Antibody substitutions at the surface of Plasmodium falciparum P12

The target was a 6-Cys domain of P12, a merozoite surface protein of the malaria parasite Plasmodium falciparum. Its site consisted mostly of strands and loops, with hydrophobic side chains lying beside charged ones.

Target sequence: KVKGCDFTTSESTIFSKGYSINEISNKSSNNQQDIVCTVKAHANDLIGFKCPSNYSVEPHDCFVSAFNLSGKNENLENKLKLTNIIMDHYNNTFYSRLPSLISDNWKFFCVCSKDNEKKLVFTVEASISSS

Starting antibody Fv: VH: QVQLVQSGAEVKKPGASVKVSCKASGYTFEEYNINWMRQAPGQGLEWMGWIIPKIELSTYADKFQGRVTFTLDTSISTAYMELSRLRSDDTAVYYCARRHTRTEGKEQLDIWGQGTLVTVSS VL: DVVMTQSPLSLPVTLGQPASISCRSSQSVENSDGDNHLHWYLQKPGQSPQLLIYEASNRYSGVPDRFSGSGSGTDFTLKISRVEAEDVGVYYCMQDLYVPFTFGQGTKLEIK

The predicted pose of the binder on its target:
Amino acid sequence: KVKGCDFTTSESTIFSKGYSINEISNKSSNNQQDIVCTVKAHANDLIGFKCPSNYSVEPHDCFVSAFNLSGKNENLENKLKLTNIIMDHYNNTFYSRLPSLISDNWKFFCVCSKDNEKKLVFTVEASISSS
Amino acid sequence: QVQLVQSGAEVKKPGASVKVSCKASGYTFEEYNINWMRQAPGQGLEWMGWIIPKIELSTYADKFQGRVTFTLDTSISTAYMELSRLRSDDTAVYYCARRHTRTEGKEQLDIWGQGTLVTVSS
Amino acid sequence: DVVMTQSPLSLPVTLGQPASISCRSSQSVENSDGDNHLHWYLQKPGQSPQLLIYEASNRYSGVPDRFSGSGSGTDFTLKISRVEAEDVGVYYCMQDLYVPFTFGQGTKLEIK
């Protein structure tokens, strides 16, 4: 499975983690806290996430850009040398492949959002390559 | 002129809550994240967290997790910090400051509000 | 958490003389691009902090050229070539590479 988060179903066949509509909807949940879905990834891993169809993604061009954990919007394509970036806005699904060499520990995130709903945060923790 | 103007001083009893406002002017509100700091009397500066205005997403320092909430009203370019279950050691001056949302913006916490004194006493 | 340690904590200086403040971090605040996420602020008596130096060595707009910053990685220095009366206050270093953002304890500069 892709190391990632499916915010449309708890039983994802593509992504390693999933969330039911009851978990993400304010109407269906007693908890209004944002949902943070974190994946740990390594060199050559395929990462990705899926937003619900009526949500927008920020940054709009994730994974070309993403937020670092200090909250700044950063160009990842150049910085991290991500490959195979796929932005499927029709299906609200986003993928990229991590490079074969990761020279530093990286943490970054993208967000699915909709007015009056929880923020759905996809966070990647990518580890420095051991060789 | 670029400025952040905060609400006035507050006196609170233990167990109460306080909400401090921080109104931005002279720049595009969504281009900067708002950071909150505090400074107890005679002490140093302590970072409390930030909020990203475009998506209203916050991060809080662990020490304040569960007691602090950052919110926004983008229609009036204003950020808010609410601290609940106040204790006497929450007595401090609270500051907002801006931090550029993009990595190309190198000048960090370049504009600060004037500070808001919150006094917690019985 | 990255601990920022300033030295000295109290700095009495004769007017017109140089001053030097050290800031050491418990781990490197230099990112993979070589940028040092270390900034210096001055809090004058009764005022909010004001930015002096960003990314270790760049003077913020309007800051006099008698202020300079240097260093990299874990060791940083702020220098004032000639202290003036308006330089009185508390100086803080701050790192924003890692969350939580952390400040040094402050260095109180006074004219003796």
């Amino acid at each position: 499975k892709v190391k990632g988060c499916d915010f449309t179903t708890s039983e994802s066949t593509i992504f390693s983690k999933g969330y039911s509509i009851n978990e993400i909807s304010n109407k269906s949940s007693n908890n209004q806290q944002d949902i943070v879905c974190t994946v740990k990834a390594h060199a050559n891993d395929l990462i990705g996430f899926k937003c619900p169809s009526n949500y927008s993604v920020e940054p709009h061009d994730c994974f070309v850009s993403a937020f670092n954990l200090s909250g700044k919007n950063e160009n990842l394509e150049n910085k991290l040398k991500l490959t195979n970036i796929i932005m499927d806005h029709y299906n609200n699904t986003f993928y990229s492949r991590l490079p074969s060499l990761i020279s530093d520990n990286w943490k970054f995130f993208c967000v699915c959002s909709k007015d009056n709903e929880k923020k759905l945060v996809f966070t990647v923790e990518a580890s420095i390559s051991s060789s | 002129q670029v400025q952040l103007v905060q609400s006035g001083a507050e006196v609170k009893k233990p167990g109460a809550s306080v909400k401090v406002s921080c109104k931005a002017s002279g720049y595009t509100f969504e281009e900067y994240n708002i950071n909150w700091m505090r400074q107890a009397p005679g002490q140093g500066l302590e970072w409390m967290g930030w909020i990203i205005p475009k998506i209203e997403l916050s991060t809080y320092a662990d020490k304040f997790q569960g007691r602090v909430t950052f919110t926004l009203d983008t229609s009036i370019s204003t950020a808010y910090m609410e601290l609940s279950r106040l204790r006497s050691d929450d007595t401090a001056v609270y500051y907002c400051a801006r931090r550029h949302t993009r990595t190309e913006g190198k000048e960090q916490l370049d504009i600060w509000g004037q500070g808001t004194l919150v006094t917690v006493s019985s | 958490d990255v601990v920022m340690t300033q030295s000295p904590l109290s700095l009495p200086v004769t007017l017109g003389q140089p001053a030097s403040i050290s800031c050491r971090s418990s781990q490197s605040v230099e990112n993979s691009d070589g940028d040092n996420h270390l900034h210096w602020y001055l809090q004058k008596p009764g005022q909010s902090p004001q930015l002096l130096i960003y990314e270790a060595s760049n003077r913020y707009s309007g800051v006099p050229d008698r202020f300079s910053g240097s260093g990299s990685g874990t060791d940083f220095t702020l220098k004032i070539s000639r202290v003036e009366a308006e330089d009185v206050g508390v100086y803080y270093c701050m790192q924003d590479l890692y969350v939580p953002f952390t400040f040094g304890q402050g260095t109180k500069l006074e004219i003796k």

All structures and binding outcomes here came from computation, not experiment. Antibody residues are marked HC (heavy chain) or LC (light chain) and numbered sequentially along each chain; unmarked residues belong to P12.

The starting design, which served as the first lead, gathered around Ser70 through Glu74, while its CDR-H2 covered Phe67, Phe109 and Val111.

The mutant with HC R99F and T103A was predicted to bind far less tightly than the current lead. In CDR-H3, HC Arg99 had hydrogen-bonded to Ser70, and HC Thr103 had rested against Lys72 and Glu74. Phenylalanine cannot supply arginine's hydrogen bonds, a plausible cost, but the new complex was too uncertain to interpret.

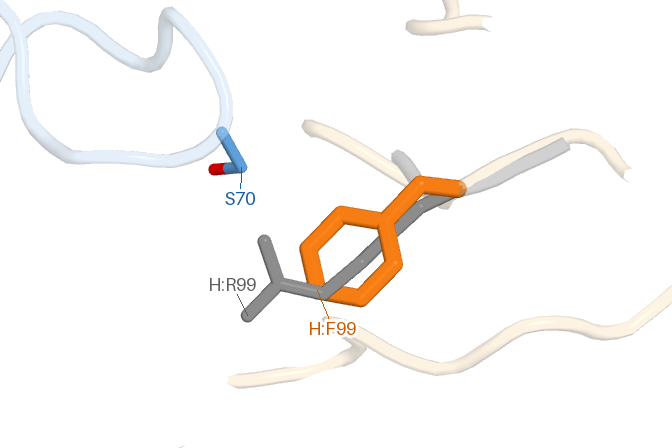
HC R99F near Ser70, with the old binder overlaid on the new pose, the old side chain gray, the new one orange and the target blue. Here and below, any dashes link polar atoms that lie close in one sampled model; the text goes by what most predictions agree on, which may be fewer bonds.

HC K54N and T101Q were examined next, and predicted binding was diminished. HC Asn54 made a hydrogen bond to Glu58 where lysine had formed a salt bridge. HC Gln101 kept its backbone bond to Asn73 and reached Phe67, but HC Thr103 lost its own backbone bond to Asn73. These losses may have outweighed the gains, which included contact between LC Ser32 and Asp104.

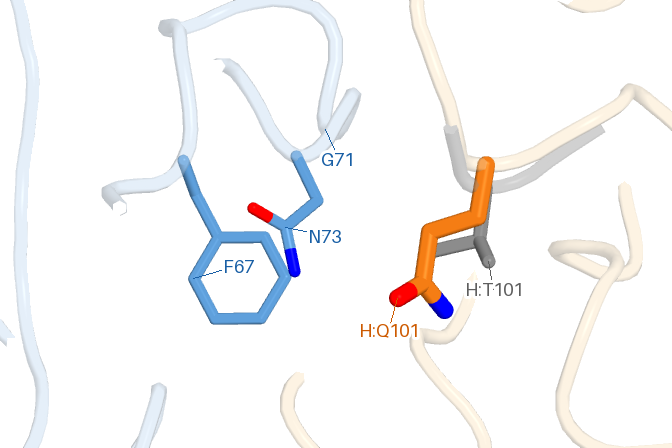
HC T101Q beside Phe67, Gly71 and Asn73.

Once HC R99I and LC D96Q were introduced, the modelled interaction weakened greatly. LC Asp96 had only grazed Ser70, so losing the hydrogen bonds of HC Arg99 seemed the likelier cause, although no reliable structure emerged to show it.

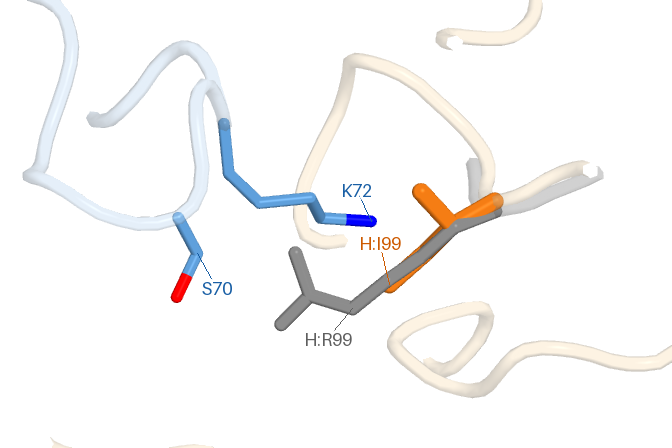
HC R99I beside Ser70 and Lys72.

For the mutant carrying HC T103S and Q108S, predicted association was strongly favored over the current lead. HC Ser103 retained the backbone bond to Asn73 and contact with Glu74, but no longer leaned on Lys72. HC Ser108 gave up glutamine's hydrogen bond to that lysine. The contacts did not explain the gain. Both substitutions were carried forward.

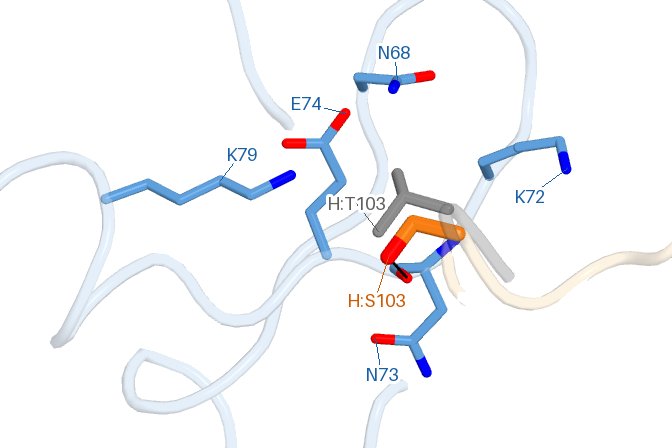
HC T103S beside Lys72, Asn73 and Glu74.

LC D96Y and V99Y rendered the antibody a much weaker binder in the prediction. In CDR-L3, LC Asp96 had lightly brushed Ser70, and LC Val99 both Leu69 and Ser70. Bulky tyrosines may have crowded this target loop, but the mutant could not be placed with confidence.

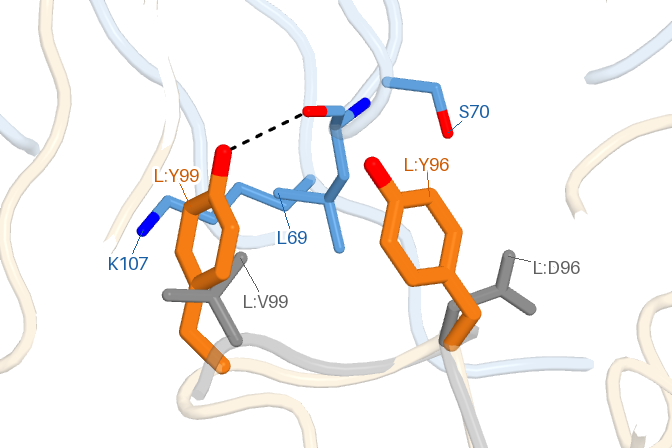
LC D96Y and V99Y near Leu69, Ser70 and Lys107, with the old binder overlaid on the new pose.

With HC I52M, E56D and R102N and LC S32T in the sequence, computed affinity was much lower. HC Ile52 had lain against Phe67 and the HC Arg102 backbone had bonded to Lys72, while the other positions were peripheral. Without a dependable structure, no single substitution could be blamed.

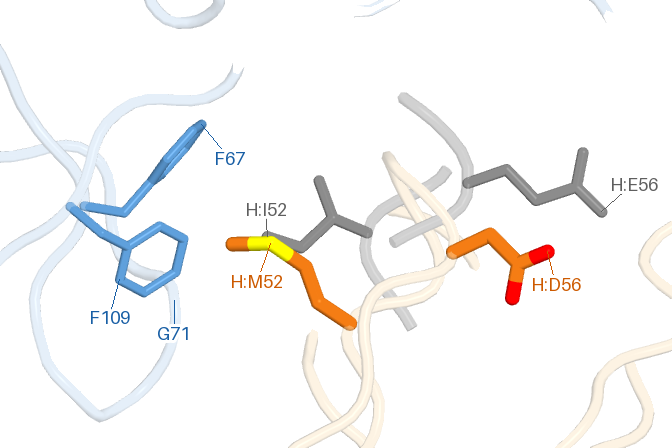
HC I52M and E56D with Phe67, Gly71 and Phe109.

The mutant combining HC E30T, I52M, H100P and G105R was expected to bind more tightly than the current lead. Flexible HC Met52 touched Gly71 as well as Phe67, and the HC Pro100 backbone gained a hydrogen bond to Lys72. HC Arg105 kept glycine's backbone bond to Lys72, and HC Thr30 stayed off the target. The gains may have offset the packing lost by HC Ile55 on Phe67 and HC Leu57 on Val121. All four substitutions were kept, with individual credit unresolved.

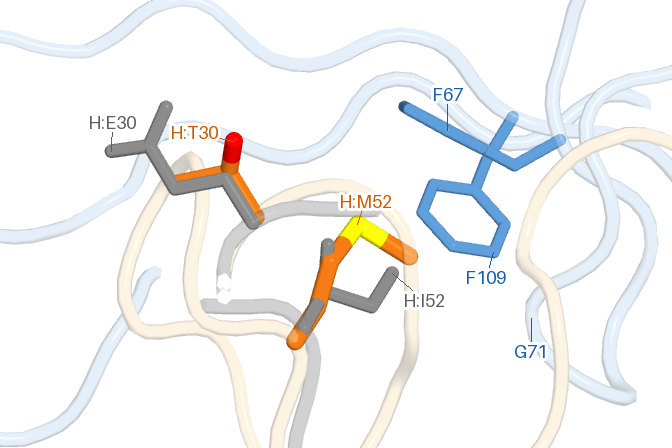
HC I52M and E30T with Phe67, Gly71 and Phe109.

Next came HC M52F and T101S, which sharply diminished predicted binding. Both positions kept their contacts, but HC Asn33 lost its hydrogen bond to the Gly71 backbone, and HC Trp50 lost its hold on Ser70. The rigid ring at HC position 52 may have displaced these neighbors.

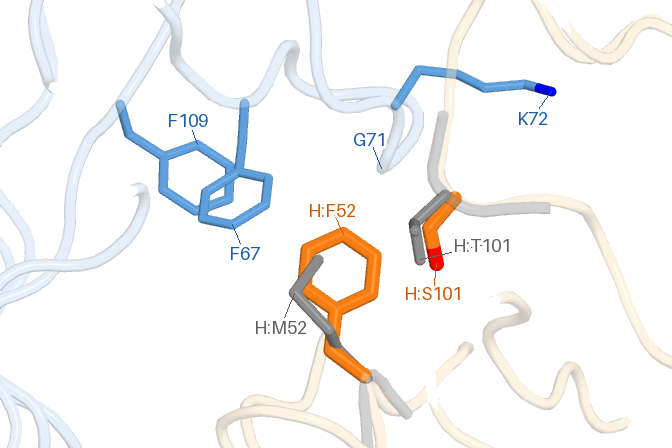
HC M52F and T101S with Phe67, Gly71, Lys72 and Phe109.

Once HC E56D and T101L were introduced, the modelled interaction strengthened slightly. HC Leu101 preserved the backbone bond to Asn73 and added packing against Phe67 and Asn73, plausibly because leucine suits an aromatic surface. HC Asp56, like the glutamate before it, scarcely reached Lys119. Elsewhere, HC Ile55 regained Phe67, while HC Lys54 lost its salt bridge to Glu58. This mutant became the current lead.

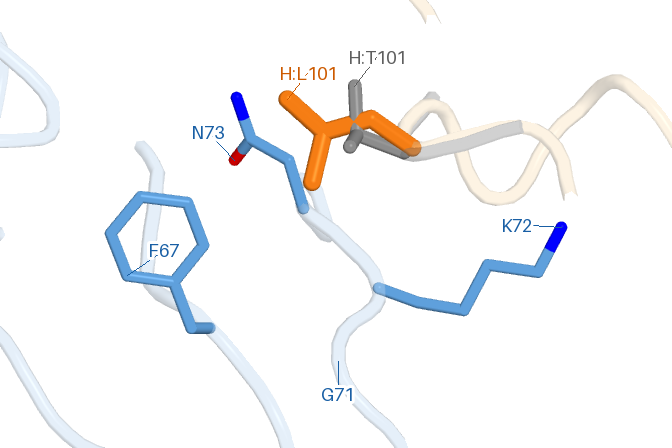
HC T101L beside Phe67, Gly71, Lys72 and Asn73.

For the mutant carrying HC R99G and LC D35N, predicted association was disfavored relative to the current lead. Glycine removed the hydrogen bonds to Ser70 and the packing against Lys72 that HC Arg99 had provided. LC position 35 made no lasting contact in either form, which suggested that the arginine was the main loss.

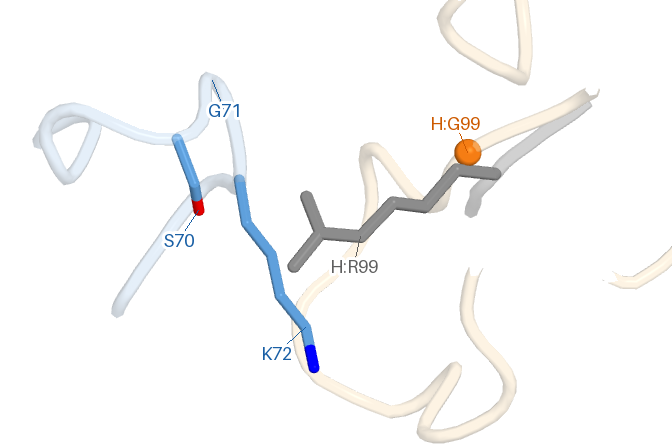
HC R99G beside Ser70, Gly71 and Lys72.

HC P100H, R102N and R105Y with LC S32T left predicted binding about the same. All three HC positions still bonded to Lys72 through their backbones, probably explaining their tolerance of such different side chains. LC Thr32 only skimmed Asp104 and Trp106. The current lead was retained.

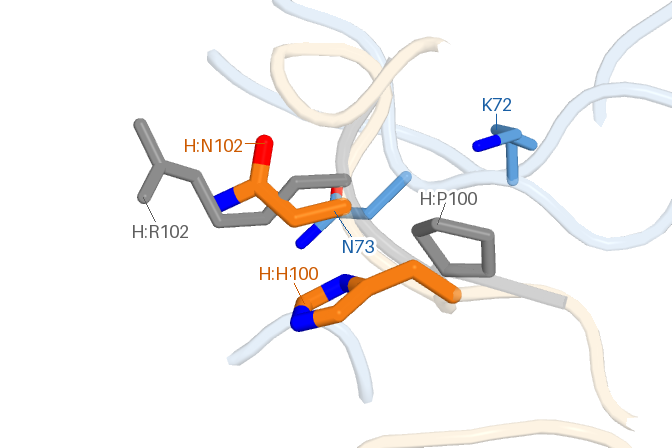
HC R102N and P100H beside Lys72 and Asn73.

With HC L101G and LC N31D in the sequence, computed affinity was lower. HC Gly101 kept the backbone bond to Asn73 but had no side chain to cover Phe67 and Asn73. LC Asp31 turned a faint contact with Lys79 into a salt bridge, although HC Lys106 also drew near that positive charge. Lost packing and a looser loop may have outweighed the new bridge.

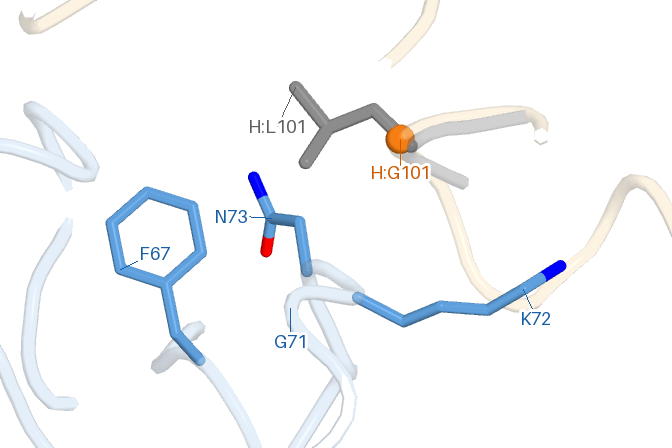
HC L101G beside Phe67, Gly71, Lys72 and Asn73.

The mutant with HC R99D and S103V was predicted to bind less tightly than the current lead. HC Asp99 replaced a like-charge pairing with a salt bridge to Lys72, and HC Val103 added packing on that lysine. However, arginine's bonds to Ser70 disappeared, as did the backbone bonds from HC Arg102 and HC Arg105 to Lys72. Matching the charge apparently did not repay the disturbed network.

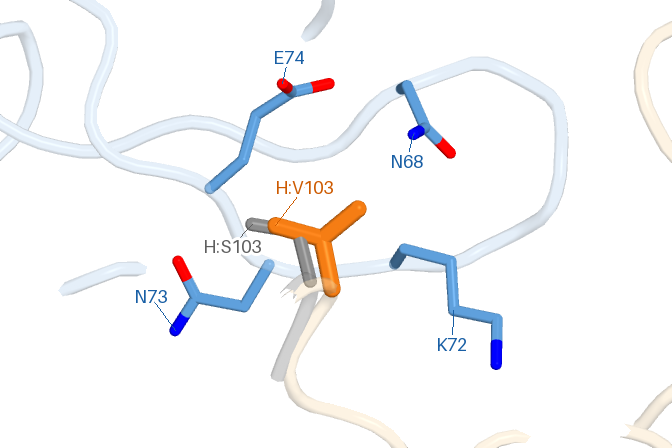
HC S103V beside Asn68, Lys72, Asn73 and Glu74.

When HC P100H and LC V99L were examined, predicted binding was essentially unaffected. HC His100 maintained the backbone bond to Lys72, and the longer LC Leu99 settled against Leu69, which valine had only brushed. HC Leu101 meanwhile lost its packing on Asn73. Neither substitution was kept.

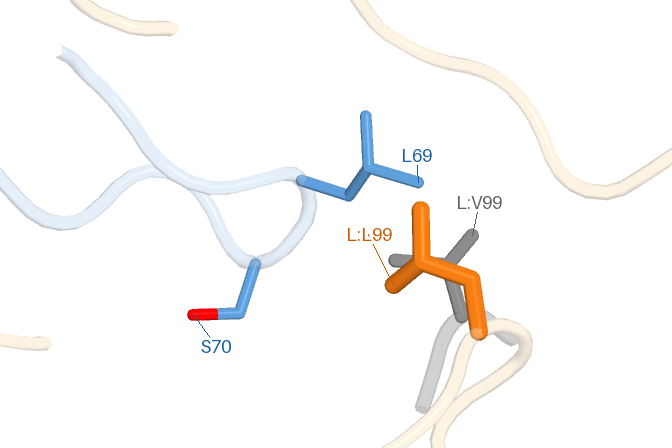
LC V99L beside Leu69 and Ser70.

Once HC P100H and L101G were introduced with LC S32T and H37K, the modelled interaction weakened greatly. Glycine removed the HC Leu101 side chain that had covered Phe67, and lysine added charge where LC His37 had made no stable contact. The other substitutions had appeared in neutral mutants, so suspicion fell on these two, but no trustworthy complex was obtained.

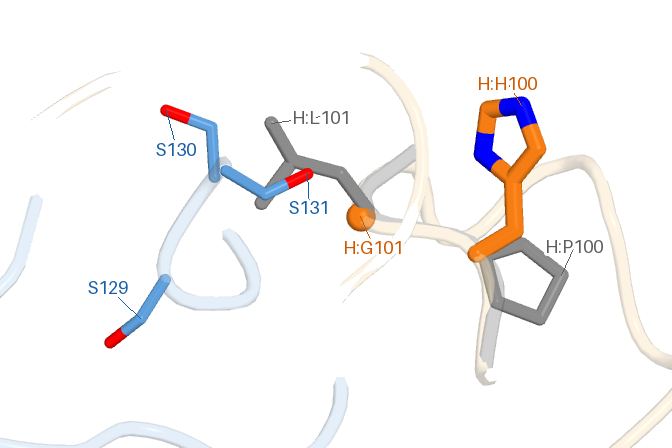
HC L101G and P100H with Ser129, Ser130 and Ser131, the old binder overlaid on the new pose.

For the mutant carrying HC I55N, L57F and L101Y and LC F101T, predicted association was strongly disfavored. HC Ile55 had contacted Glu58, Phe67 and Val111, HC Leu57 had met Phe109, and LC Phe101 had rested on Ser70. Polar replacements may have eroded this packing, and the larger rings may have fitted poorly, though the binding geometry remained unresolved.

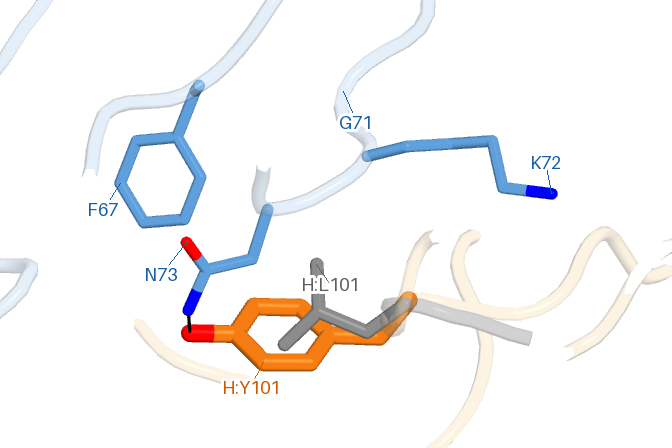
HC L101Y beside Phe67, Gly71, Lys72 and Asn73.

The best design overall carried HC E30T, I52M, E56D, H100P, T101L, T103S, G105R and Q108S, with LC unchanged. Its interface was modelled with confidence, and its predicted binding was far better than that of the starting design.

Final sequence: VH: QVQLVQSGAEVKKPGASVKVSCKASGYTFTEYNINWMRQAPGQGLEWMGWIMPKIDLSTYADKFQGRVTFTLDTSISTAYMELSRLRSDDTAVYYCARRPLRSERKESLDIWGQGTLVTVSS VL: DVVMTQSPLSLPVTLGQPASISCRSSQSVENSDGDNHLHWYLQKPGQSPQLLIYEASNRYSGVPDRFSGSGSGTDFTLKISRVEAEDVGVYYCMQDLYVPFTFGQGTKLEIK

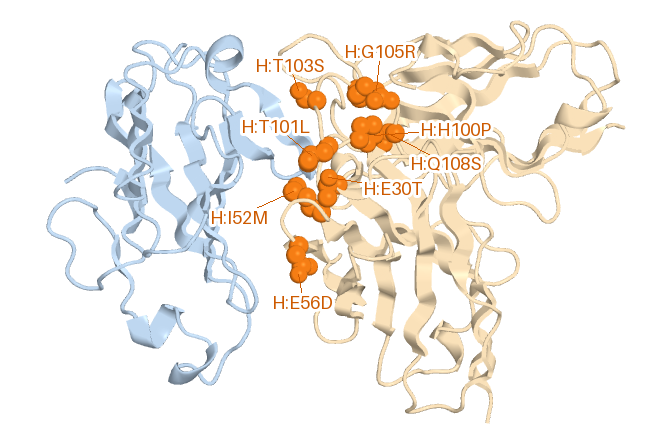
The final complex, with P12 pale blue, the antibody pale orange and side chains differing from the start as orange spheres.

Taken together, the predictions favored a binder that hydrogen-bonded to Ser70 through Asn73 and covered the adjoining hydrophobic patch. HC Asn33, HC Trp50 and HC Arg99 supplied the side-chain bonds, and every mutant lacking that arginine fared worse, although each carried a second substitution. The CDR-H3 backbone held Lys72 and Asn73, with latitude in the side chains at HC positions 100, 102 and 105. Small serines at HC positions 103 and 108, tested as a pair, gave the largest predicted gain.

Around Phe67 and Phe109, the predictions favored nonaromatic hydrophobic residues: HC Met52, HC Ile55, HC Leu57 and HC Leu101. LC Phe101 supported Ser70, and LC Asp33 paired with Lys79. The changes to avoid, judged from combined substitutions, were replacing HC Arg99 even with a complementary charge, trimming HC Leu101 to glycine, and placing aromatic rings at HC position 52 or at LC positions 96 and 99.